# Side-chain replacements in a nanobody against a nuclear transport factor 2 family protein

The binder covers a short helix on the target, the loop that follows it, and an adjoining, largely hydrophobic patch of strand residues. The target is a nuclear transport factor 2 family protein from Sphingomonadales, and the binder is a 117-residue nanobody (VHH). All structures and binding effects described here are computed, and none has been measured.

Target sequence: MAITDDNLWQAERRLWMEGAAAYDELVAPDCVMVFPGIGTMDRAGAIAGIENAPRWQELDISETRLVRFGKDVAVLAYRAEARRGDDPAYTCHCSSTYRGADAGWHLIQHQQTVTD

Starting binder sequence: EVQLVESGGGLVQPGRSLTLSCAASGFSISDYSMGWYRQAPGKQRELVAAIGKGRIAYADSVKGRFTISRDNAKNSIYLQMNSLRPEDTALYYCAAWPLLSNAEMYWGQGTQVTVSS

Co-folded model of the target and the binder:
Amino acid sequence: MAITDDNLWQAERRLWMEGAAAYDELVAPDCVMVFPGIGTMDRAGAIAGIENAPRWQELDISETRLVRFGKDVAVLAYRAEARRGDDPAYTCHCSSTYRGADAGWHLIQHQQTVTD
Amino acid sequence: EVQLVESGGGLVQPGRSLTLSCAASGFSISDYSMGWYRQAPGKQRELVAAIGKGRIAYADSVKGRFTISRDNAKNSIYLQMNSLRPEDTALYYCAAWPLLSNAEMYWGQGTQVTVSS
């Protein structure tokens, strides 16, 4: 079944809000990720990292763009503002690439670039 | 004050073993994912091993030779490095981070590991 734009945005939100369980479901084995300060990370490293991370309590996704390349690749770009507890808001500009296959749609690339 | 302090580095011959330790102060490591990074001269810093609550990841180049462990009671992580090779020569850093969180990531000062005959 073809994936909708809304389903891709929902998958992106789950990766922010739901932790390791979302990564287990949504992240491809060959995914590459880049995080501020941390640098390049693969799926196993990201899952090990997110397992202990405090959950975000609020997330605002804005400045959204979604571009499809053929029927089985989608690139999402957006601004994220995330909050938890009394910590200052975390803001970044992000990109994510999803690939569709027989087993469903999975993230194959993600990058966060922090904003000041 | 938050600190991560690495120890256990040194000069060793190929094929030998070393254990690196990283002691945290000023925060509880039980609330953070932890890891070991390394940087060889002229190369980019790379992840060697990461440990969350129950999940562990290793760089392909060290799988089967290196073991990361966590001791929350001692607020420390360790890296057991077996069958050391010259290409393992690097400055090894301890790090603590929450993934997909703010940019505040804690780094140690590093401990040098040199593998040479």

Numbering is sequential along each chain and follows no antibody scheme. In the starting model, the binder's CDR1 and CDR2 loops hydrogen-bond to the target between Ala48 and Asn52, while CDR3 lays hydrophobic side chains against target residues including Phe35, Ile38, Met41 and Ile50. Each variant is made from, and compared with, the parent sequence, meaning the best design up to that point. All replacements are in the binder.

## The target helix and its flanks

The first variant changes leucine 100 to threonine in CDR3, where the leucine rests against target Phe35 and Ile50. Predicted binding is weakened relative to the parent sequence, and no reliable complex is obtained. Threonine is both shorter and more polar than leucine, a combination that may serve this hydrophobic site poorly.

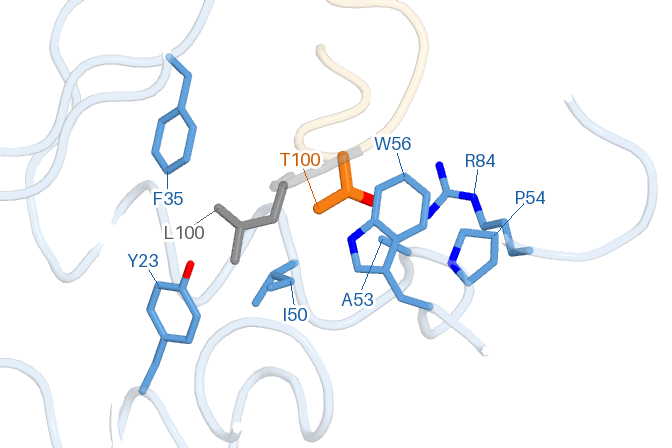
Leucine 100 (gray) to threonine (orange), with target residues in blue, including Phe35, Ile50 and Trp56. Dashes in these pictures mark polar contacts in a single prediction; the text counts only contacts that most of the models share.

Glycine 52 to threonine adds a side chain where CDR2 grazes target Ala48, Glu51 and Asn52. The change is predicted to hurt binding. The binder can no longer be placed with confidence, possibly because a side chain here crowds the target helix.

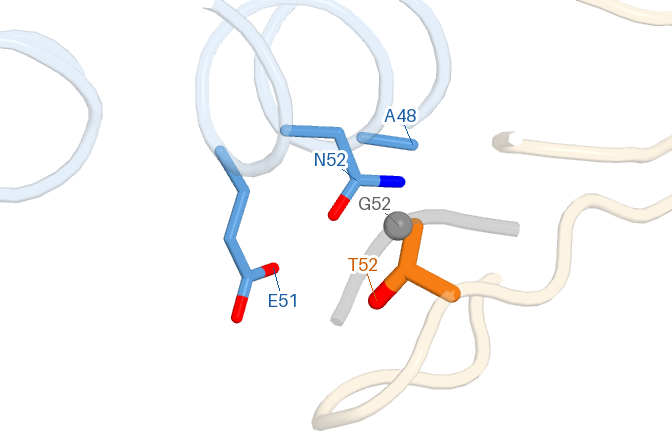
Glycine 52 to threonine, beside target Ala48, Glu51 and Asn52.

A combined variant carries isoleucine 29 to glutamine, glycine 52 to methionine, alanine 57 to lysine and leucine 100 to valine. Binder Ile29, in CDR1, has no consistent target contact, whereas Gly52 skims the helix, Ala57 meets target Ala44, and Leu100 meets target Phe35 and Ile50. Should all four replacements be made, recognition of the target is expected to deteriorate. The binding geometry is uncertain, and the loss cannot be assigned to any one replacement.

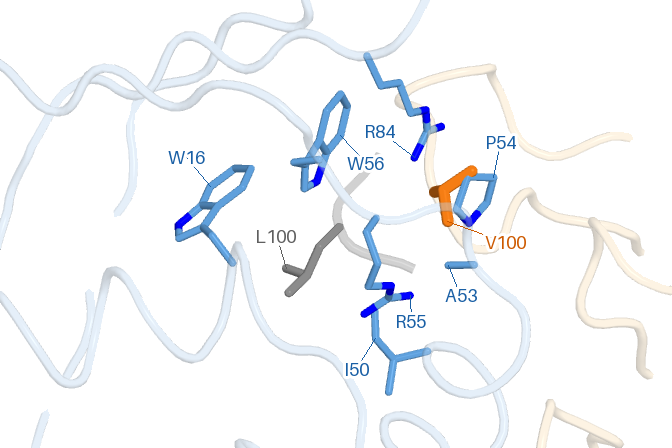
Leucine 100 to valine, overlaid on the parent pose near target Trp16, Ile50 and Trp56.

Alanine 57 to leucine enlarges the CDR2 side chain that sits against target Ala44. In this variant, the binder's modelled hold on the target is weaker. No dependable pose emerges, and a plausible inference is that a space suited to a methyl group cannot take leucine.

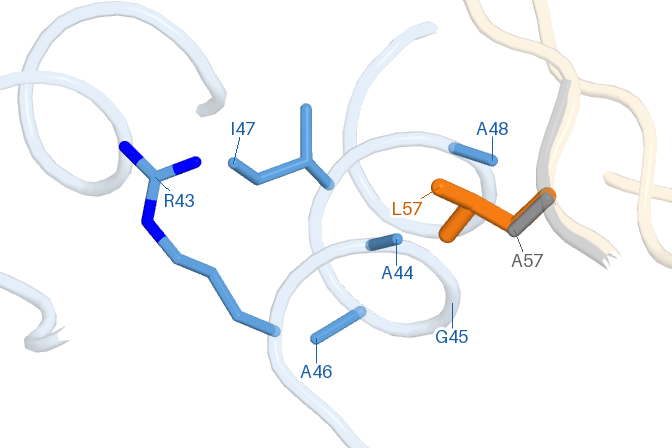
Alanine 57 to leucine, overlaid on the parent pose along target Arg43 through Ala48.

Glycine 52 to alanine adds only a methyl group at the glancing contact with target Ala48, Glu51 and Asn52. Computed binding is weakened relative to the parent sequence, and the complex is poorly defined. Sensitivity to so small an addition suggests either very little clearance or a backbone conformation that favors glycine.

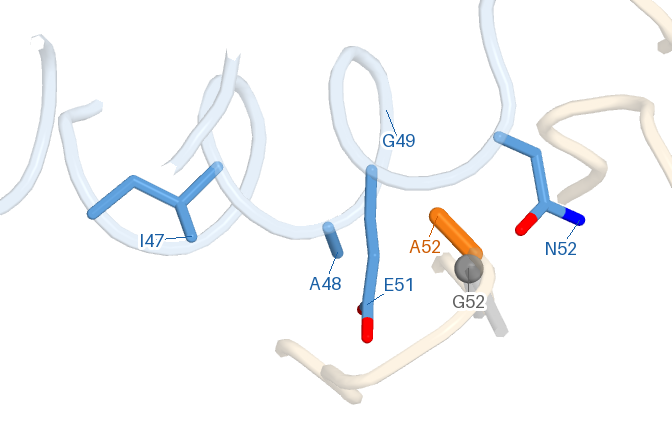
Glycine 52 to alanine, overlaid on the parent pose near target Ala48, Glu51 and Asn52.

## CDR1 beside target Asn52

Aspartate 31 to tryptophan puts a large aromatic ring in place of an acidic residue that only brushes target Asn52. The change hurts predicted binding and leaves the binder's position unresolved. The faint original contact does not explain the loss.

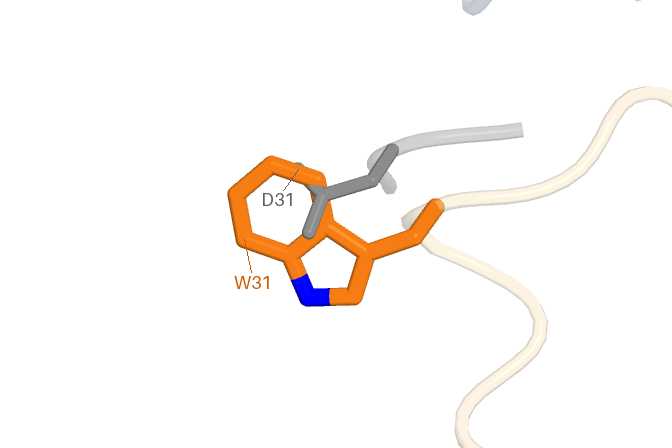
Aspartate 31 to tryptophan, with no target residue near enough to be drawn.

Tyrosine 32 to asparagine alters the next residue, which is also in marginal contact with target Asn52. With this replacement, recognition is expected to deteriorate. There is no trustworthy model of the complex, but the tyrosine ring may support the binder's own loops in a way that a small amide cannot.

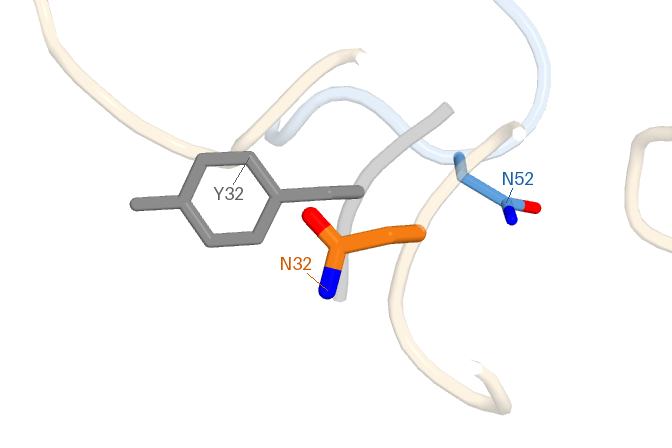
Tyrosine 32 to asparagine, beside target Asn52.

## The hydrophobic patch and the CDR2 edge

Leucine 100 to phenylalanine introduces a ring at the contact with target Phe35 and Ile50. In this variant, the binder's predicted hold is essentially unchanged, and the parent sequence is kept. The phenylalanine retains both contacts and also reaches target Tyr23, Trp56 and Gln112. The site appears to have room for a larger residue, although wider contact brings no evident advantage.

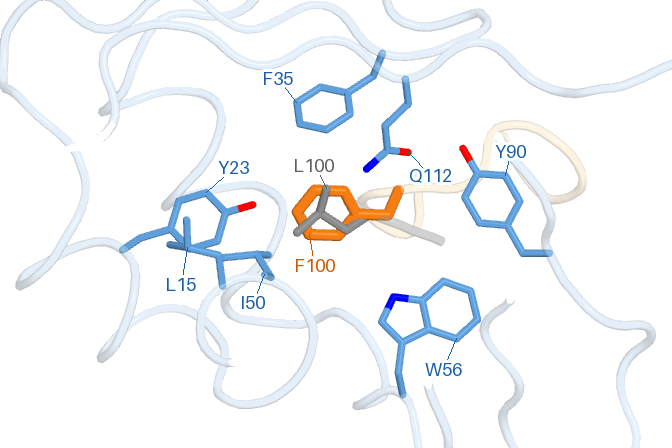
Leucine 100 to phenylalanine, among target Tyr23, Phe35, Ile50, Trp56 and Gln112.

Arginine 55 to tyrosine replaces a CDR2 residue that forms a salt bridge with target Asp24, lies along target Ile47 and Glu51, and shares a backbone hydrogen bond with the latter. Predicted binding is weakened relative to the parent sequence, with no settled pose. Tyrosine cannot supply a positive charge, which probably matters beside these acidic target residues.

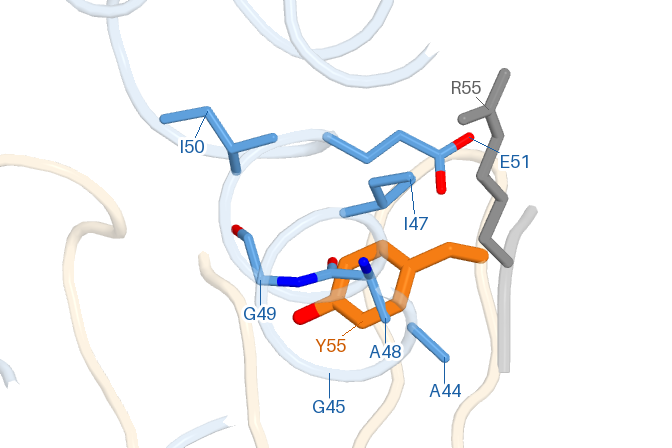
Arginine 55 to tyrosine, overlaid on the parent pose near target Ile47, Ala48 and Glu51.

Isoleucine 51 to leucine moves the branch point of a CDR2 side chain that has only slight contact with target Ala48. The change is computed to hurt binding, and the arrangement of the complex becomes uncertain. The target contacts offer no clear explanation, so the effect may arise within the binder.

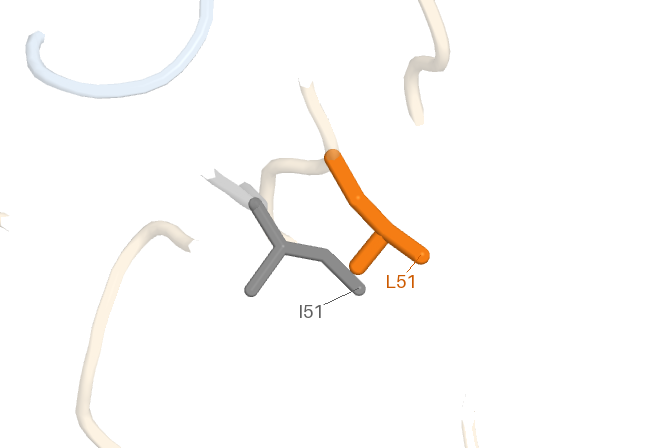
Isoleucine 51 to leucine, with no target residue within drawing distance.

Glycine 52 to serine places a small polar group next to target Ala48, Glu51 and Asn52, which the glycine scarcely meets. Should it be made, modelled recognition deteriorates. Again no reliable pose is found, suggesting that a hydroxyl does not compensate for losing the compactness or flexibility of glycine.

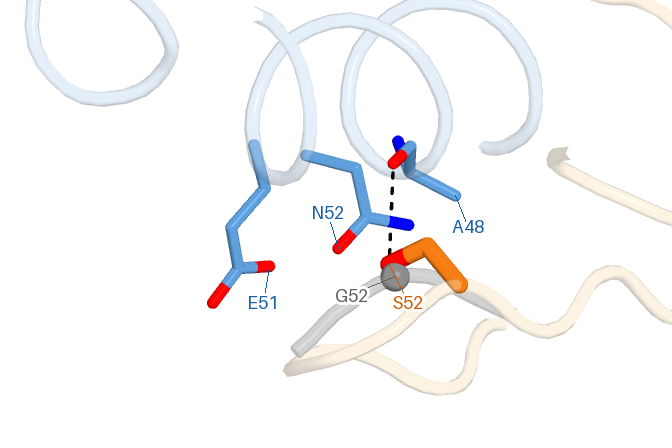
Glycine 52 to serine, beside target Ala48, Glu51 and Asn52.

Leucine 100 to glutamine brings an amide to the hydrophobic contact with target Phe35 and Ile50. The binder's computed hold is about the same, and the starting design remains the parent sequence. Gln100 lies against target Ile50 and Trp56, hydrogen-bonds to that tryptophan, and makes a backbone hydrogen bond with target Arg84. Unlike threonine, glutamine may be long enough to find polar partners that offset the lost contact with target Phe35.

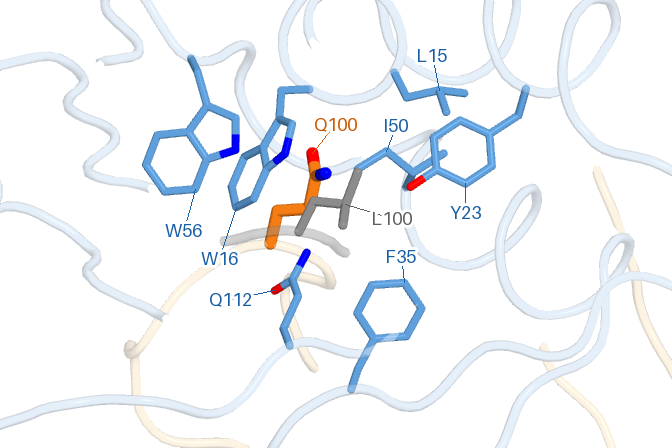
Leucine 100 to glutamine, near target Phe35, Ile50 and Trp56.

## Around target Gly49

Another variant combines serine 33 to methionine, glycine 52 to aspartate, tryptophan 97 to phenylalanine and leucine 99 to methionine. Binder Ser33 hydrogen-bonds to the backbone of target Ala48 and Gly49, and binder Gly52 skims the same helix. In CDR3, Trp97 covers target Ile38, Met41 and Gly49, while Leu99 contacts target Phe35, Ala46, Gly49 and Ile50. Predicted binding is weakened relative to the parent sequence, and the complex is unresolved. Losing Gly52 could be sufficient, given the single replacements there, but the four effects are not separated.

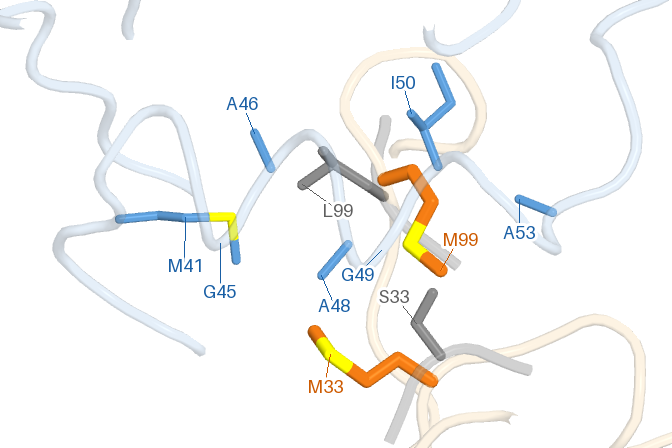
Leucine 99 to methionine and serine 33 to methionine, near target Ala46, Ala48, Gly49 and Ile50.

Serine 33 to asparagine lengthens the CDR1 residue that sits against target Gly49 and bonds to the backbone there and at Ala48. The change is predicted to hurt binding, and no convincing pose results. Asparagine can also form hydrogen bonds, so the likely difficulty is fitting its larger group so close to the target backbone.

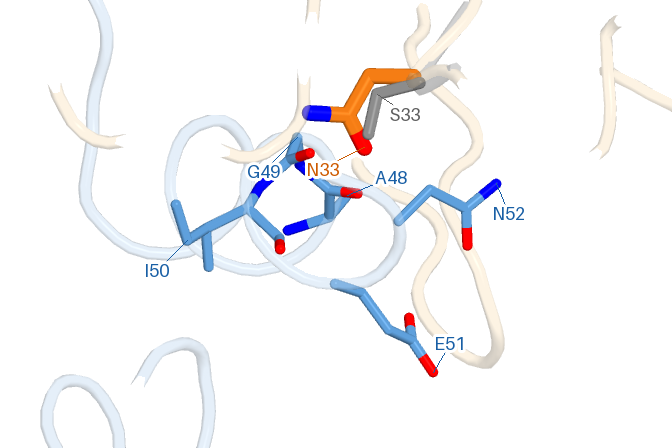
Serine 33 to asparagine, overlaid on the parent pose beside target Ala48 through Asn52.

Leucine 99 to lysine puts a charge where CDR3 nestles among target Phe35, Ala46, Gly49 and Ile50. Should this replacement be made, recognition is expected to improve, and the variant becomes the parent sequence. Lys99 gives up the hydrophobic contacts and only grazes target Arg84 and Asp87, while binder Arg55 gains a salt bridge with target Glu51. The lysine's own contacts do not explain the gain, which may reflect a shifted pose and the added charge pair.

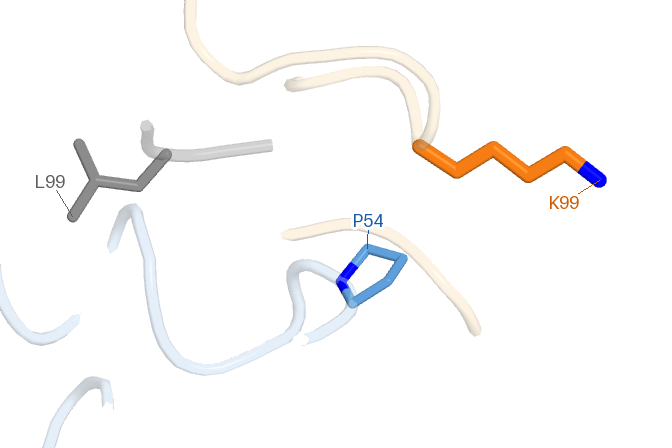
Leucine 99 to lysine near target Pro54, with the earlier binder overlaid on the new pose.

Serine 33 to glutamine is made in this Lys99 background, where the serine touches target Gly49 and bonds to the backbone of target Ala48, Gly49 and Asn52. In this variant, the binder's predicted hold is far weaker, and its placement is uncertain. As with asparagine, a longer side chain probably disrupts a closely spaced set of hydrogen bonds.

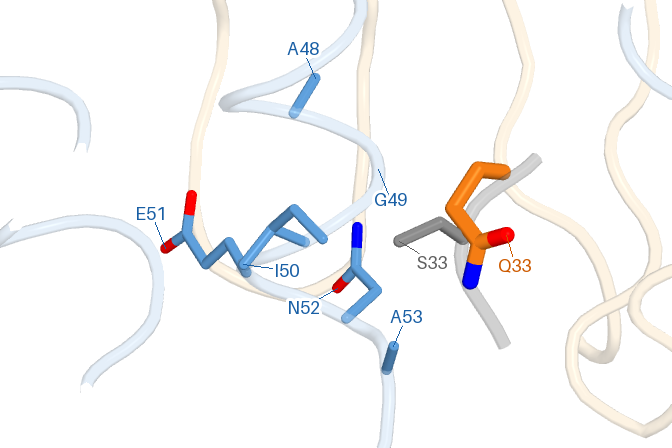
Serine 33 to glutamine, beside target Ala48 through Ala53.

## CDR3 and the target's strands and loops

Proline 98 to glutamine removes a backbone constraint from CDR3 at a residue that lightly touches target Arg84. Computed binding is about unchanged relative to the parent sequence, which is retained. Gln98 makes a backbone-to-backbone hydrogen bond with target Ala53. Binder Ser33 and Ser101 gain hydrogen bonds to target Asn52 and Gln112, respectively, and binder Asn102 meets target Tyr90. However, binder Ser30 loses a backbone hydrogen bond with target Asn52, and Ser33 no longer rests against target Gly49. These gains and losses may roughly cancel.

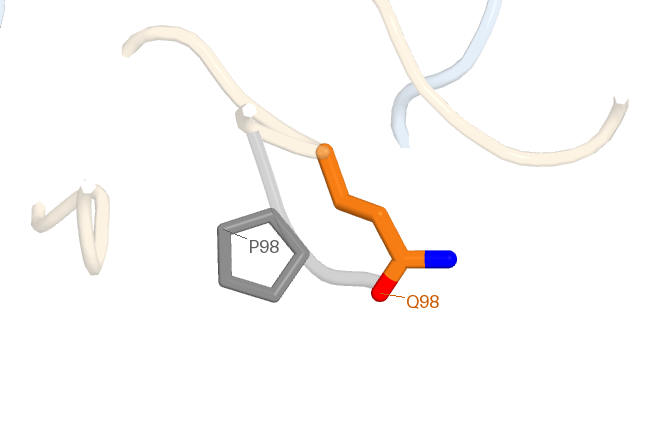
Proline 98 to glutamine, with the earlier binder overlaid on the new pose and no target residue close enough to draw.

Proline 98 to glutamine is next combined with lysine 99 to leucine, leucine 100 to valine and methionine 105 to asparagine. In the parent sequence, Pro98 and Lys99 both brush target Arg84, with the lysine also near target Asp87. Binder Leu100 has no persistent contact in this background, and Met105 lies against target Ile38. The combined change is predicted to help binding greatly, and all four replacements are carried forward.

The restored Leu99 again contacts target Phe35, Ala46, Gly49 and Ile50, while Val100 sits among target Trp16, Phe35, Ile50, Trp56, Tyr90 and Gln112. Gln98 only skims target Asn52 and Pro54, as Asn105 does target Pro36, Gly37 and Ile38. Binder Asn102 gains hydrogen bonds to the backbone of target Pro88 and Ala89, and Ser33 gains one to target Asn52, although binder Ser101 leaves target Tyr90.

A reasonable inference is that CDR3 now seats two adjacent aliphatic residues in the hydrophobic patch. No single replacement can take the credit. Gln98 alone is about neutral, Leu99 ranks below lysine in the earlier background, and Val100 is never examined alone.

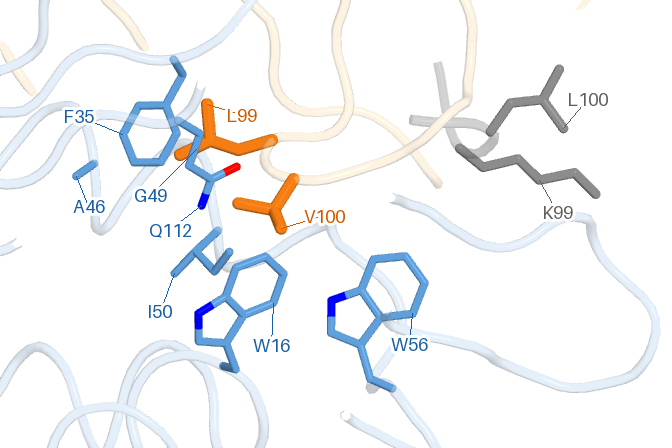
Leucine 100 to valine and lysine 99 to leucine near target Trp16, Phe35, Ile50 and Trp56, with the earlier binder overlaid on the new pose.

Tryptophan 97 to phenylalanine reduces the aromatic side chain that, in the new parent sequence, covers target Ile38 and Met41. Should it be made, predicted recognition improves, and the replacement is kept. Phe97 preserves both contacts and adds target Gly49. Binder Gln98 gains a hydrogen bond to the backbone of target Asn52, and Leu99 forms a backbone-to-backbone bond with target Gly49. The smaller ring probably lets CDR3 settle closer to the helix. The same replacement appears in an earlier, lower-ranked combination, which shows how little a group's outcome can say about one member.

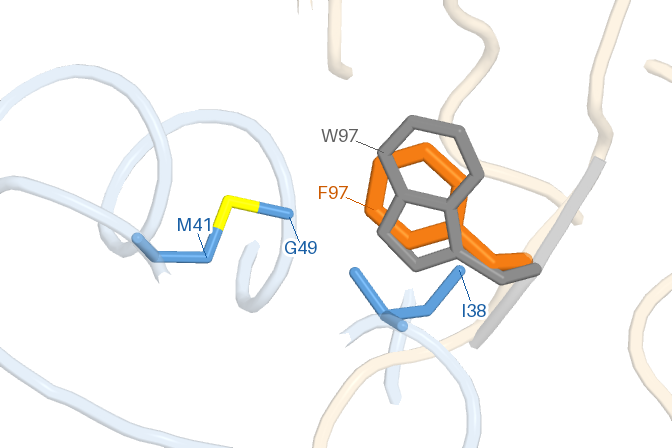
Tryptophan 97 to phenylalanine, against target Ile38, Met41 and Gly49.

## The interface as a whole

The best design overall differs from the start by carrying Phe97, Gln98, Val100 and Asn105. Its predicted binding is far better than that of the starting design, and its interface is modelled with confidence.

Final binder sequence: EVQLVESGGGLVQPGRSLTLSCAASGFSISDYSMGWYRQAPGKQRELVAAIGKGRIAYADSVKGRFTISRDNAKNSIYLQMNSLRPEDTALYYCAAFQLVSNAENYWGQGTQVTVSS

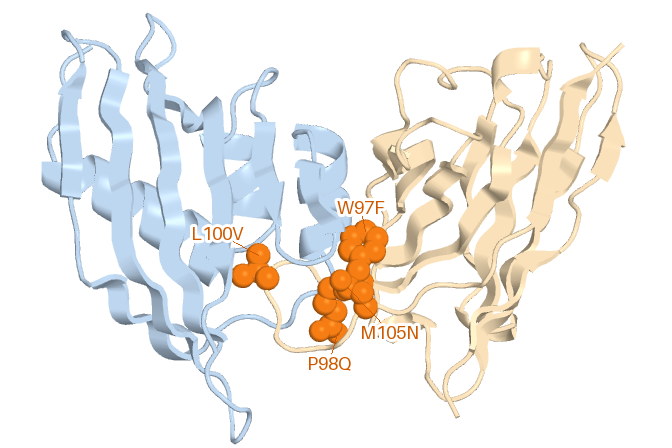
The final complex, with the target pale blue, the binder pale orange, and side chains that differ from the start as orange spheres.

The predictions favor a binder that fits closely against the target helix through small residues. These are Ser33, which hydrogen-bonds to the target backbone, Gly52, and Ala57 opposite target Ala44. Binder Lys53 and Gly54 add backbone hydrogen bonds with target Glu51, and Arg55 supplies a positive charge for target Asp24 and Glu51.

In CDR3, the predictions favor phenylalanine over tryptophan at position 97, against target Ile38 and Met41, with aliphatic Leu99 and Val100 occupying the patch around target Phe35, Ile50 and Trp56. Polar residues secure the rim, with Gln98 bonding to target Asn52, Ser101 to target Arg84, and Asn102 to target Pro88 and Ala89. Binder Asn105 and framework Trp107 lie against target Ile38. Positions 98, 99, 100 and 105 are best treated as a set, since the preference at 99 appears to depend on the surrounding loop.

The predictions disfavor enlarging binder positions 33, 52 or 57, exchanging Arg55 for tyrosine, and placing the short, polar threonine at 100. They also favor retaining Asp31, Tyr32 and Ile51 over the replacements examined, so sparse target contact should not be taken to mean that a position is free to change.